# Side chains at the interface of a nanobody and a DUF1330 protein

Our target was a bacterial DUF1330 domain-containing protein.

Target sequence: MEAYFIISYDIVDFETFQNYPPAVLGILQQYGGELLVSDTDAVVIEGERKMMHAIIKFPSQEMAMECFNSEEYQAVRAFRVNSTKDNTVIMAKAFNPNA

Starting nanobody, numbered sequentially along the chain: EVQLVESGGGLVQPGGSLRLSCAASGFTSISIYVIGWVRRAPGKGEELVARIYPQFGLTSYADSVKGRFTISADISKNTAYLQMNSLRVEDTAVYYCARLMLGAGHGTWYPDYWGQGTLVTVSS

Folding the sequences together gives this model.
Amino acid sequence: MEAYFIISYDIVDFETFQNYPPAVLGILQQYGGELLVSDTDAVVIEGERKMMHAIIKFPSQEMAMECFNSEEYQAVRAFRVNSTKDNTVIMAKAFNPNA
Amino acid sequence: EVQLVESGGGLVQPGGSLRLSCAASGFTSISIYVIGWVRRAPGKGEELVARIYPQFGLTSYADSVKGRFTISADISKNTAYLQMNSLRVEDTAVYYCARLMLGAGHGTWYPDYWGQGTLVTVSS
Repeated sequence: MEAYFIISYDIVDFETFQNYPPAVLGILQQYGGELLVSDTDAVVIEGERKMMHAIIKFPSQEMAMECFNSEEYQAVRAFRVNSTKDNTVIMAKAFNPNA
Repeated sequence: EVQLVESGGGLVQPGGSLRLSCAASGFTSISIYVIGWVRRAPGKGEELVARIYPQFGLTSYADSVKGRFTISADISKNTAYLQMNSLRVEDTAVYYCARLMLGAGHGTWYPDYWGQGTLVTVSS
């Protein structure tokens, strides 16, 4: 069952943050991650937005959590955590109407 | 297939200007990648002269080119540019456009793909 990280945050230190996406994109690929959304200009339909909205698709919940818990990812996580605020990082399951 | 195609090199006198272009294809968009220009001169190693993160508009330059070179991107054309002004003989090199990644060692930029390069010759 496919899984998705649904992510949002505000960036407060762009100089530090600029290191995070180029460090993490190859790691995502190693675990089958596919970056579906990386949007700094999302349109508010209702409610409030953050500076960044991202969605990453993985082949399974297991692969998503293996990526997040990996030594490789944890080594670069600080680039995001130390440069952002009001982070939401949640994992949601794919909707499968035929299951 | 991923392709980066450089253009705009040539012969120019000292003090002159050139604009290099890097057309990307096979990417969804250059906006989410760091794009850079790397140059290789005879007898010298590779030098990362400029990089841009188009989604955030962030740029960085080597000290050797600060104030003279400007990197930019046109996301709608999937193209990055290097405007080179006040050119010097020591800027003579083959210039490569590259997609840059950051190694686990925190601050080592490396190309995971680059093009064939475009020659810039600065001489009288």

Every structure and binding change here was predicted by computation, not observed in an experiment.

## The CDR2 aromatics and their companions

The first variant carried the binder mutations Ile32His and Phe56His. Ile32, in CDR1, only grazed the target's Leu25, Leu35 and Ser38, while Phe56, in CDR2, nestled among its Ile11, Phe14, Phe17, Thr40 and Met52. Compared with the starting sequence, the pair produced looser predicted binding. No reliable pose emerged, but polar histidine plausibly suited that largely hydrophobic patch less well.

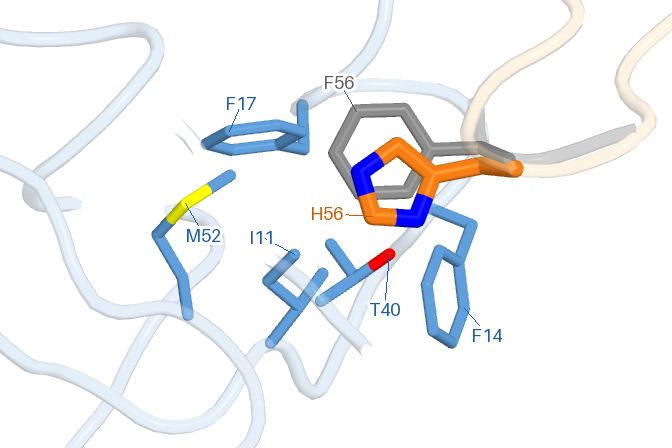
Phe56His is overlaid on the earlier pose near target Ile11, Phe14 and Phe17, with the old side chain gray, the new one orange and target residues blue. Here and below, any dashes link polar atoms that lie close in one sampled model; some don't hold up in repeat predictions, and the text doesn't count them.

Next came Tyr53Phe and Phe56Tyr. Tyr53 lay against the target's Gln18 and Pro21, and Phe56 occupied the hydrophobic patch. In the model, these mutations appeared to compromise binding severely. The pose was uncertain, though burying a new hydroxyl at position 56 may have been costly.

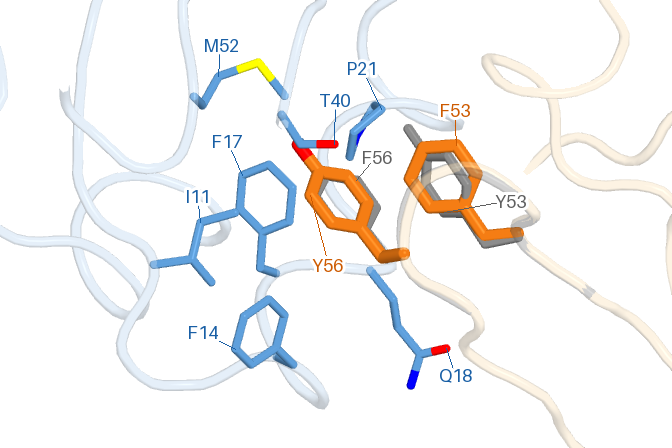
Phe56Tyr and Tyr53Phe are overlaid on the earlier pose near target Phe14, Phe17, Gln18 and Pro21.

Tyr53Leu and Met101Val replaced the ring on target Gln18 and Pro21 and a CDR3 methionine on target Leu25. The variant was predicted to bind worse. It could not be placed with confidence; perhaps the shorter side chains failed to reach their partners.

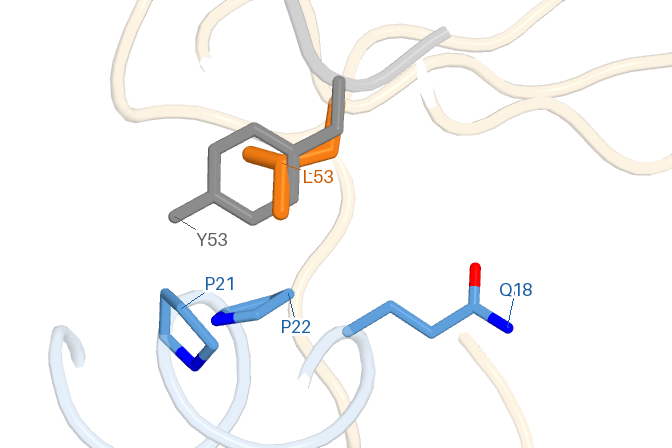
Tyr53Leu is shown with target Gln18, Pro21 and Pro22.

## Along CDR3

Met101Asn and Trp109Glu changed residues resting on the target's Leu25 and Pro22, respectively. Together they yielded a looser binder in the calculation. The geometry was unresolved, but an amide and a carboxylate would likely make poor partners for those nonpolar helix residues.

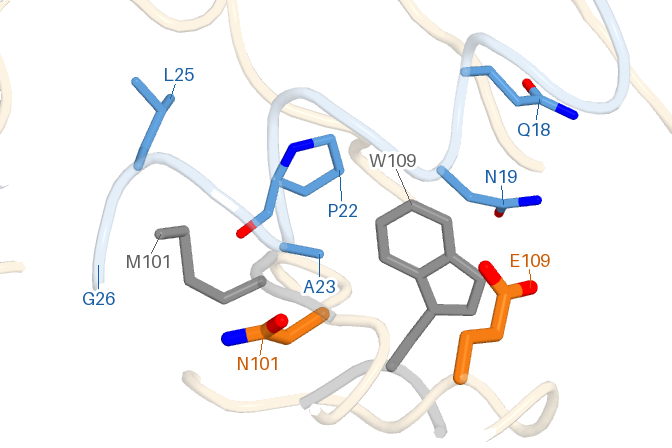
Met101Asn and Trp109Glu are shown with target Asn19, Pro22 and Leu25.

Ala104Gly and Gly105Tyr altered two CDR3 residues that had no consistent contact with the target. Relative to the parent sequence, they produced much tighter predicted binding, and both were carried forward. Tyr105 now leaned on target Phe79, while Gly104 brushed target Val76 and Phe79. The added ring probably buried more hydrophobic surface, and glycine may have helped the loop accommodate it, although this variant could not separate their contributions.

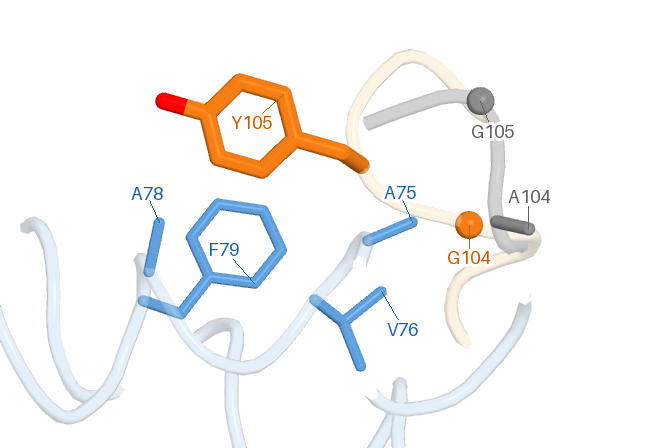
Gly105Tyr and Ala104Gly are shown near target Val76 and Phe79, with the old binder overlaid on the new pose.

## Around the target's Gln18 and Pro22

On this new parent sequence came Ile32Gln and Leu58Ala. Ile32 skimmed target Leu35 and Ser38, and Leu58, in CDR2, sat against target Phe14 and Gln18. The pair appeared to weaken modelled binding sharply. There was no dependable structure, but trimming leucine to a methyl group may have uncovered the edge of the hydrophobic patch.

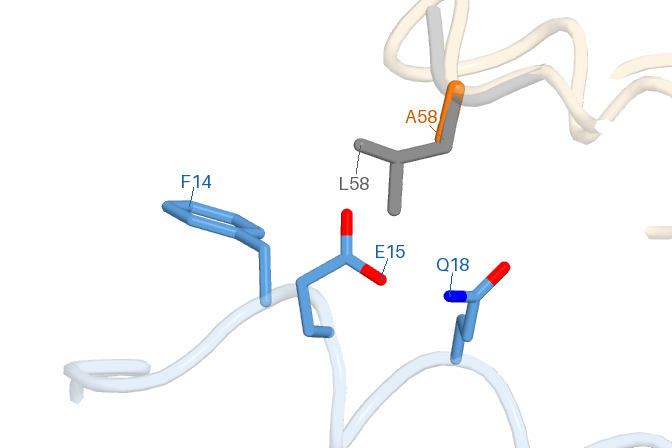
Leu58Ala is overlaid on the earlier pose near target Phe14, Glu15 and Gln18.

Tyr53Phe was then paired with Met101Leu. Tyr53 touched target Gln18 and Pro21, and Met101 by now touched target Pro22 and Leu25. The nanobody was predicted to bind better, and both mutations joined the parent sequence. The new residues kept the same partners, so contacts alone did not explain the gain; leucine may have lost less flexibility on binding. In hindsight, Phe56Tyr became the likelier culprit in its earlier pairing with Tyr53Phe.

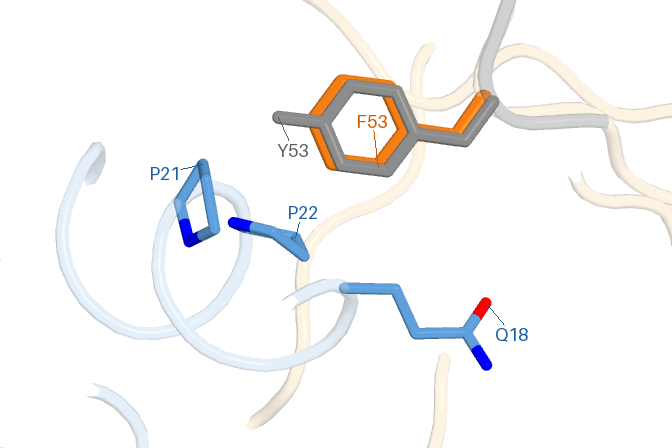
Tyr53Phe is shown with target Gln18, Pro21 and Pro22.

Leu101Met and Trp109Tyr changed two residues on target Pro22, with Leu101 also reaching target Leu25. They yielded a far looser predicted binder. Met101 kept only the proline contact, while Tyr109 stayed on the proline and gained a hydrogen bond to target Asn19. That bond apparently could not offset the smaller ring, the lost leucine contact, or both.

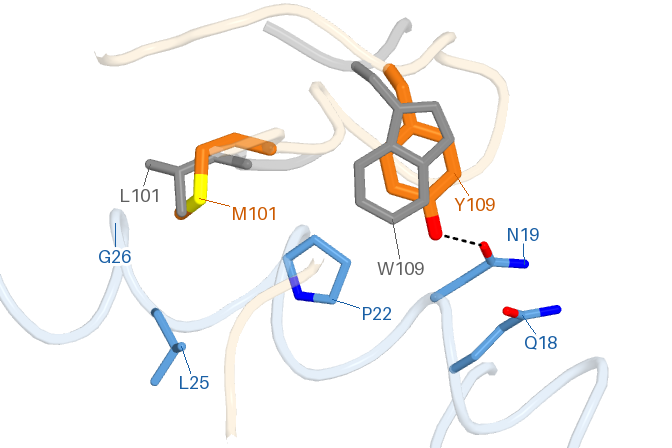
Trp109Tyr and Leu101Met are shown with target Asn19, Pro22 and Leu25.

## Rings and hydrogen bonds across the loops

Tyr33Arg and Tyr105His replaced a CDR1 tyrosine on target Leu25 and the CDR3 tyrosine on target Phe79. Against the parent sequence, computed binding was much looser. No clear pose was found, but a charged arginine and a smaller, more polar ring probably matched those hydrophobic partners poorly.

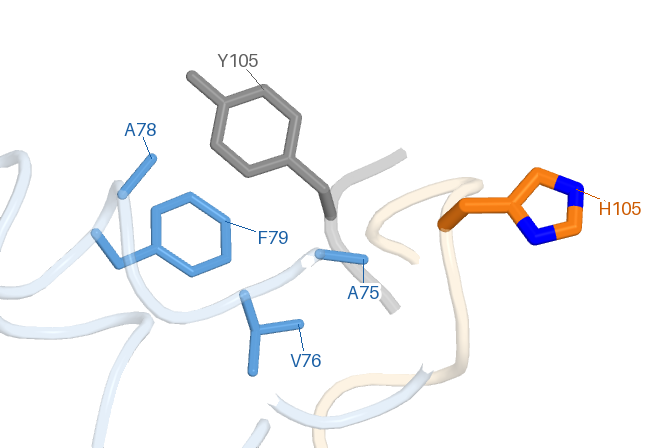
Tyr105His is overlaid on the earlier pose near target Val76 and Phe79.

Arg51Thr and Gln55Asp took us to the polar residues of CDR2. Arg51 hydrogen-bonded to target Gln18, while Gln55 bonded to the backbone of target Ser38 and touched target Thr40. In the model, the pair appeared to compromise binding greatly. The arrangement remained uncertain. Both replacements may have been too short to keep those bonds, and aspartate may also have been repelled by target Asp39.

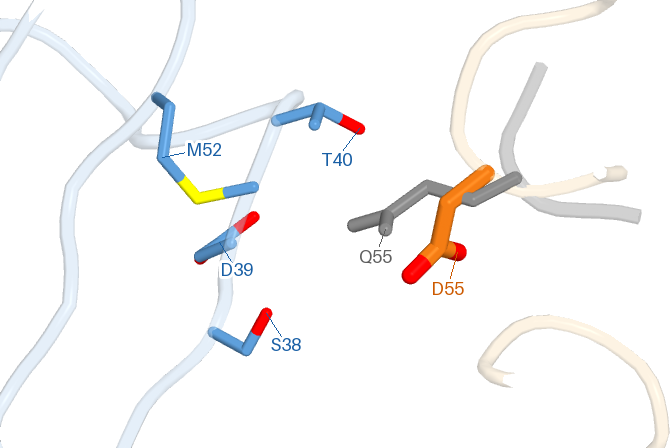
Gln55Asp is shown with target Ser38, Asp39, Thr40 and Met52.

Leu58Ile and Tyr105Gly altered the leucine on target Phe14 and Gln18 and the ring on target Phe79. This variant was expected to bind far worse. Ile58 retained both partners, whereas Gly105 only grazed target Ala75, Val76 and Phe79. That pointed toward the missing ring, without excluding a cost from isoleucine.

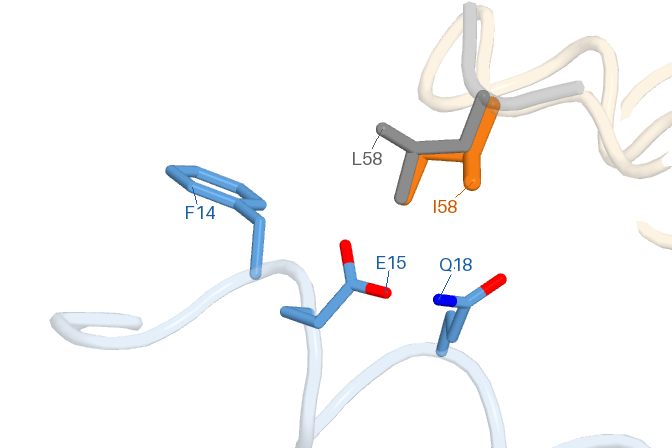
Leu58Ile is shown with target Phe14, Glu15 and Gln18.

Leu101Gly and Gly104Ala followed. Leu101 spanned target Pro22 and Leu25, and Gly104 lightly touched target Val76 and Phe79. The mutations yielded a much looser binder in the calculation. With no trustworthy pose, we could only suspect a gap at position 101, or crowding from the methyl group at 104.

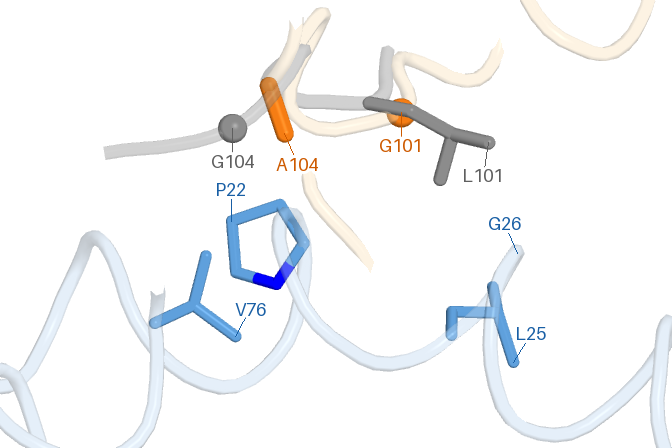
Leu101Gly and Gly104Ala are overlaid on the earlier pose near target Pro22, Leu25 and Val76.

Phe53Met and Gln55Leu replaced the ring on target Gln18 and Pro21 and the amide beside target Ser38 and Thr40. Compared with the parent sequence, they produced looser predicted binding. Met53 now touched target Phe17 and Gln18, and Leu55 kept the threonine contact but lacked the hydrogen bond. Elsewhere, binder Arg51 lost its bond to target Gln18, and binder Phe56 left target Thr40, suggesting that the disturbance had spread through CDR2.

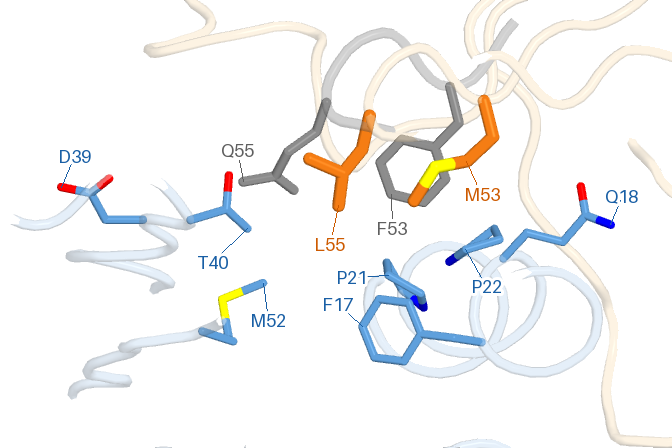
Phe53Met and Gln55Leu are shown with target Phe17, Gln18, Pro21 and Thr40.

## Binder position 101 and the surrounding loops

Gln55His and Leu101Tyr put rings in place of the glutamine bonded to target Ser38 and the leucine on target Pro22 and Leu25. Modelled binding appeared to suffer heavily. The complex was poorly defined; tyrosine may have been too bulky, or histidine unable to reproduce the hydrogen bond.

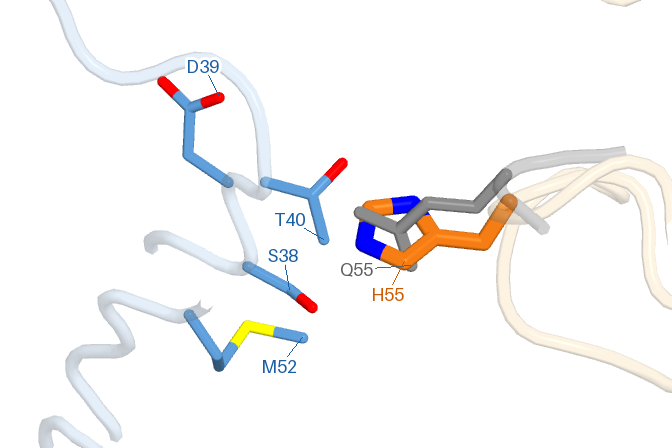
Gln55His is shown with target Ser38, Asp39 and Thr40.

Leu101Val and Tyr105Gly changed the leucine on target Pro22 and Leu25 along with the tyrosine on target Phe79. They were predicted to make the nanobody bind much worse. No convincing pose resulted, but CDR3 had plausibly given up hydrophobic contact in two places at once.

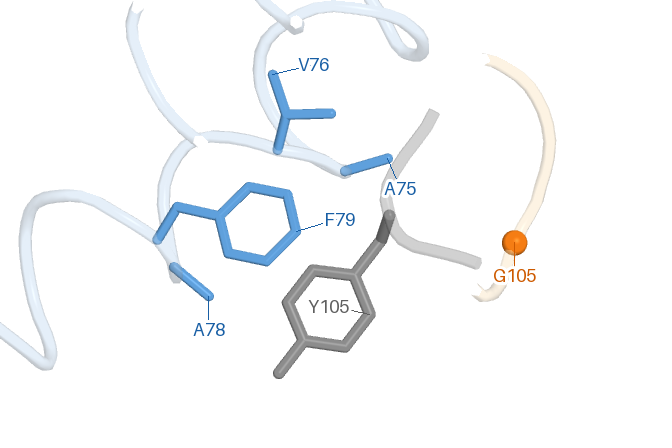
Tyr105Gly is overlaid on the earlier pose near target Ala75, Val76 and Phe79.

Arg51Ser and Leu101Ile exchanged the arginine bonded to target Gln18 and the leucine over target Pro22 and Leu25. They yielded a far looser computed binder. Placement was again uncertain. Serine probably could not span arginine's distance, and isoleucine, branching closer to the backbone, may have fitted differently from leucine.

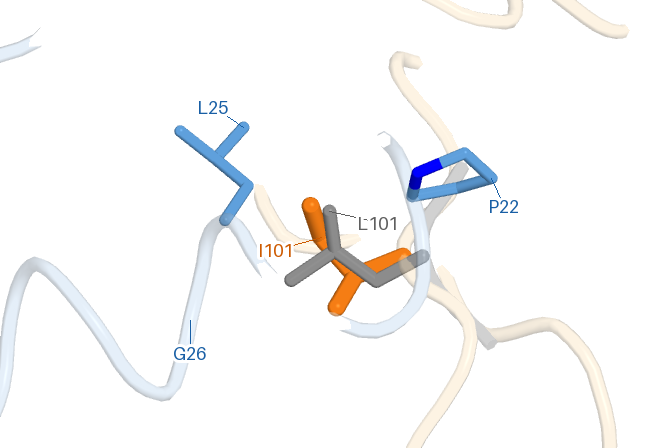
Leu101Ile is overlaid on the earlier pose near target Pro22, Leu25 and Gly26.

Phe53Leu and Leu101Val both faced the same helical stretch, where Phe53 met target Gln18 and Pro21 and Leu101 met target Pro22 and Leu25. Predicted binding was much looser than for the parent sequence. Leu53 retained only the glutamine contact, and Val101 scarcely reached target Pro22. Hydrophobicity alone seemed insufficient without the size to reach the surface.

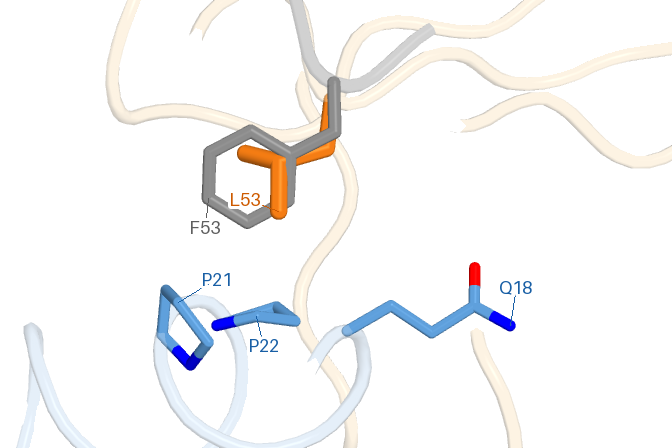
Phe53Leu is shown with target Gln18, Pro21 and Pro22.

## The CDR1 side

Ile32Thr was combined with Leu101Ile. In this parent sequence, Ile32 rested on target Ser38, while Leu101 covered target Pro22 and Leu25. The pair appeared to compromise computed binding severely. Without a reliable structure, reduced bulk at 32 and altered branching at 101 both remained possible causes.

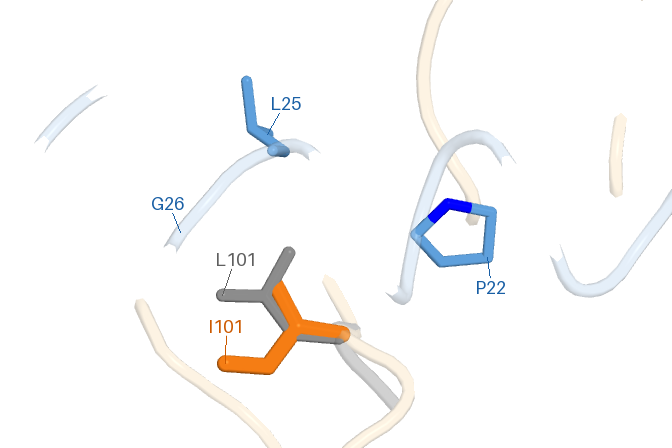
Leu101Ile is laid onto the earlier pose beside target Pro22, Leu25 and Gly26.

Ile32Tyr and Val34Ser changed CDR1 residues lying against the target's Ser38 and Pro22, respectively. The variant was predicted to bind far worse. Its pose was unresolved, but tyrosine may have crowded the target's strand, or serine may have offered too little nonpolar surface to the proline.

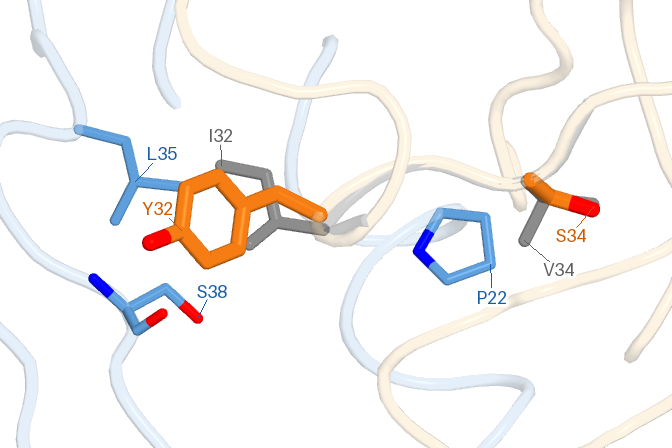
Ile32Tyr and Val34Ser are overlaid on the earlier pose near target Pro22, Leu35 and Ser38.

## The whole interface

The best design overall carried Tyr53Phe, Met101Leu, Ala104Gly and Gly105Tyr. It was predicted to bind far better than the starting nanobody, with moderate confidence in the modelled interface.

Final sequence: EVQLVESGGGLVQPGGSLRLSCAASGFTSISIYVIGWVRRAPGKGEELVARIFPQFGLTSYADSVKGRFTISADISKNTAYLQMNSLRVEDTAVYYCARLLLGGYHGTWYPDYWGQGTLVTVSS

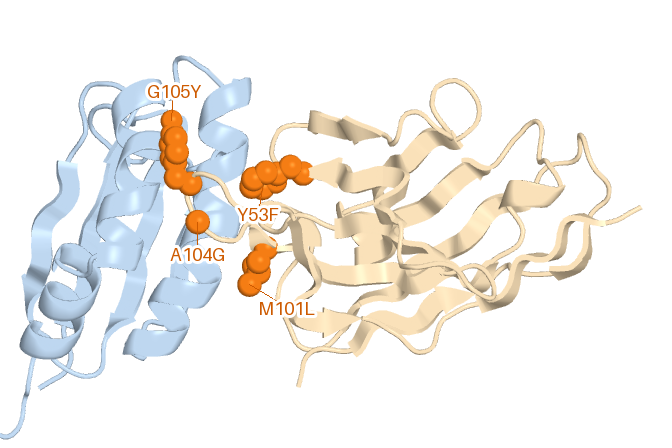
The whole final complex is shown with the target pale blue, the binder pale orange and side chains that differ from the start as orange spheres.

So what did this target want? Because mutations came in pairs, preferences at single positions remained inferences. Chiefly, the predictions favored well-fitted hydrophobic cover for the target's helices. Binder Val34, Leu101 and Trp109 gathered on target Pro22, while binder Tyr33, Arg99 and Leu101 met target Leu25. Binder Leu102, never varied, added packing and a backbone-to-backbone hydrogen bond with target Pro22.

The predictions also favored aromatic rings at three other binder positions: Phe53 against target Gln18 and Pro21, Phe56 among target Ile11, Phe14 and Phe17, and Tyr105, preceded by glycine, against target Phe79. The binder's aliphatic Ile32 and Leu58 supplied further packing, and its long polar Arg51 and Gln55 reached hydrogen-bond partners at target Gln18 and the Ser38 backbone.

They disfavored variants that shortened those polar side chains, put more polar groups on the hydrophobic patches, removed the rings, or replaced Leu101 with something smaller, bulkier or differently branched.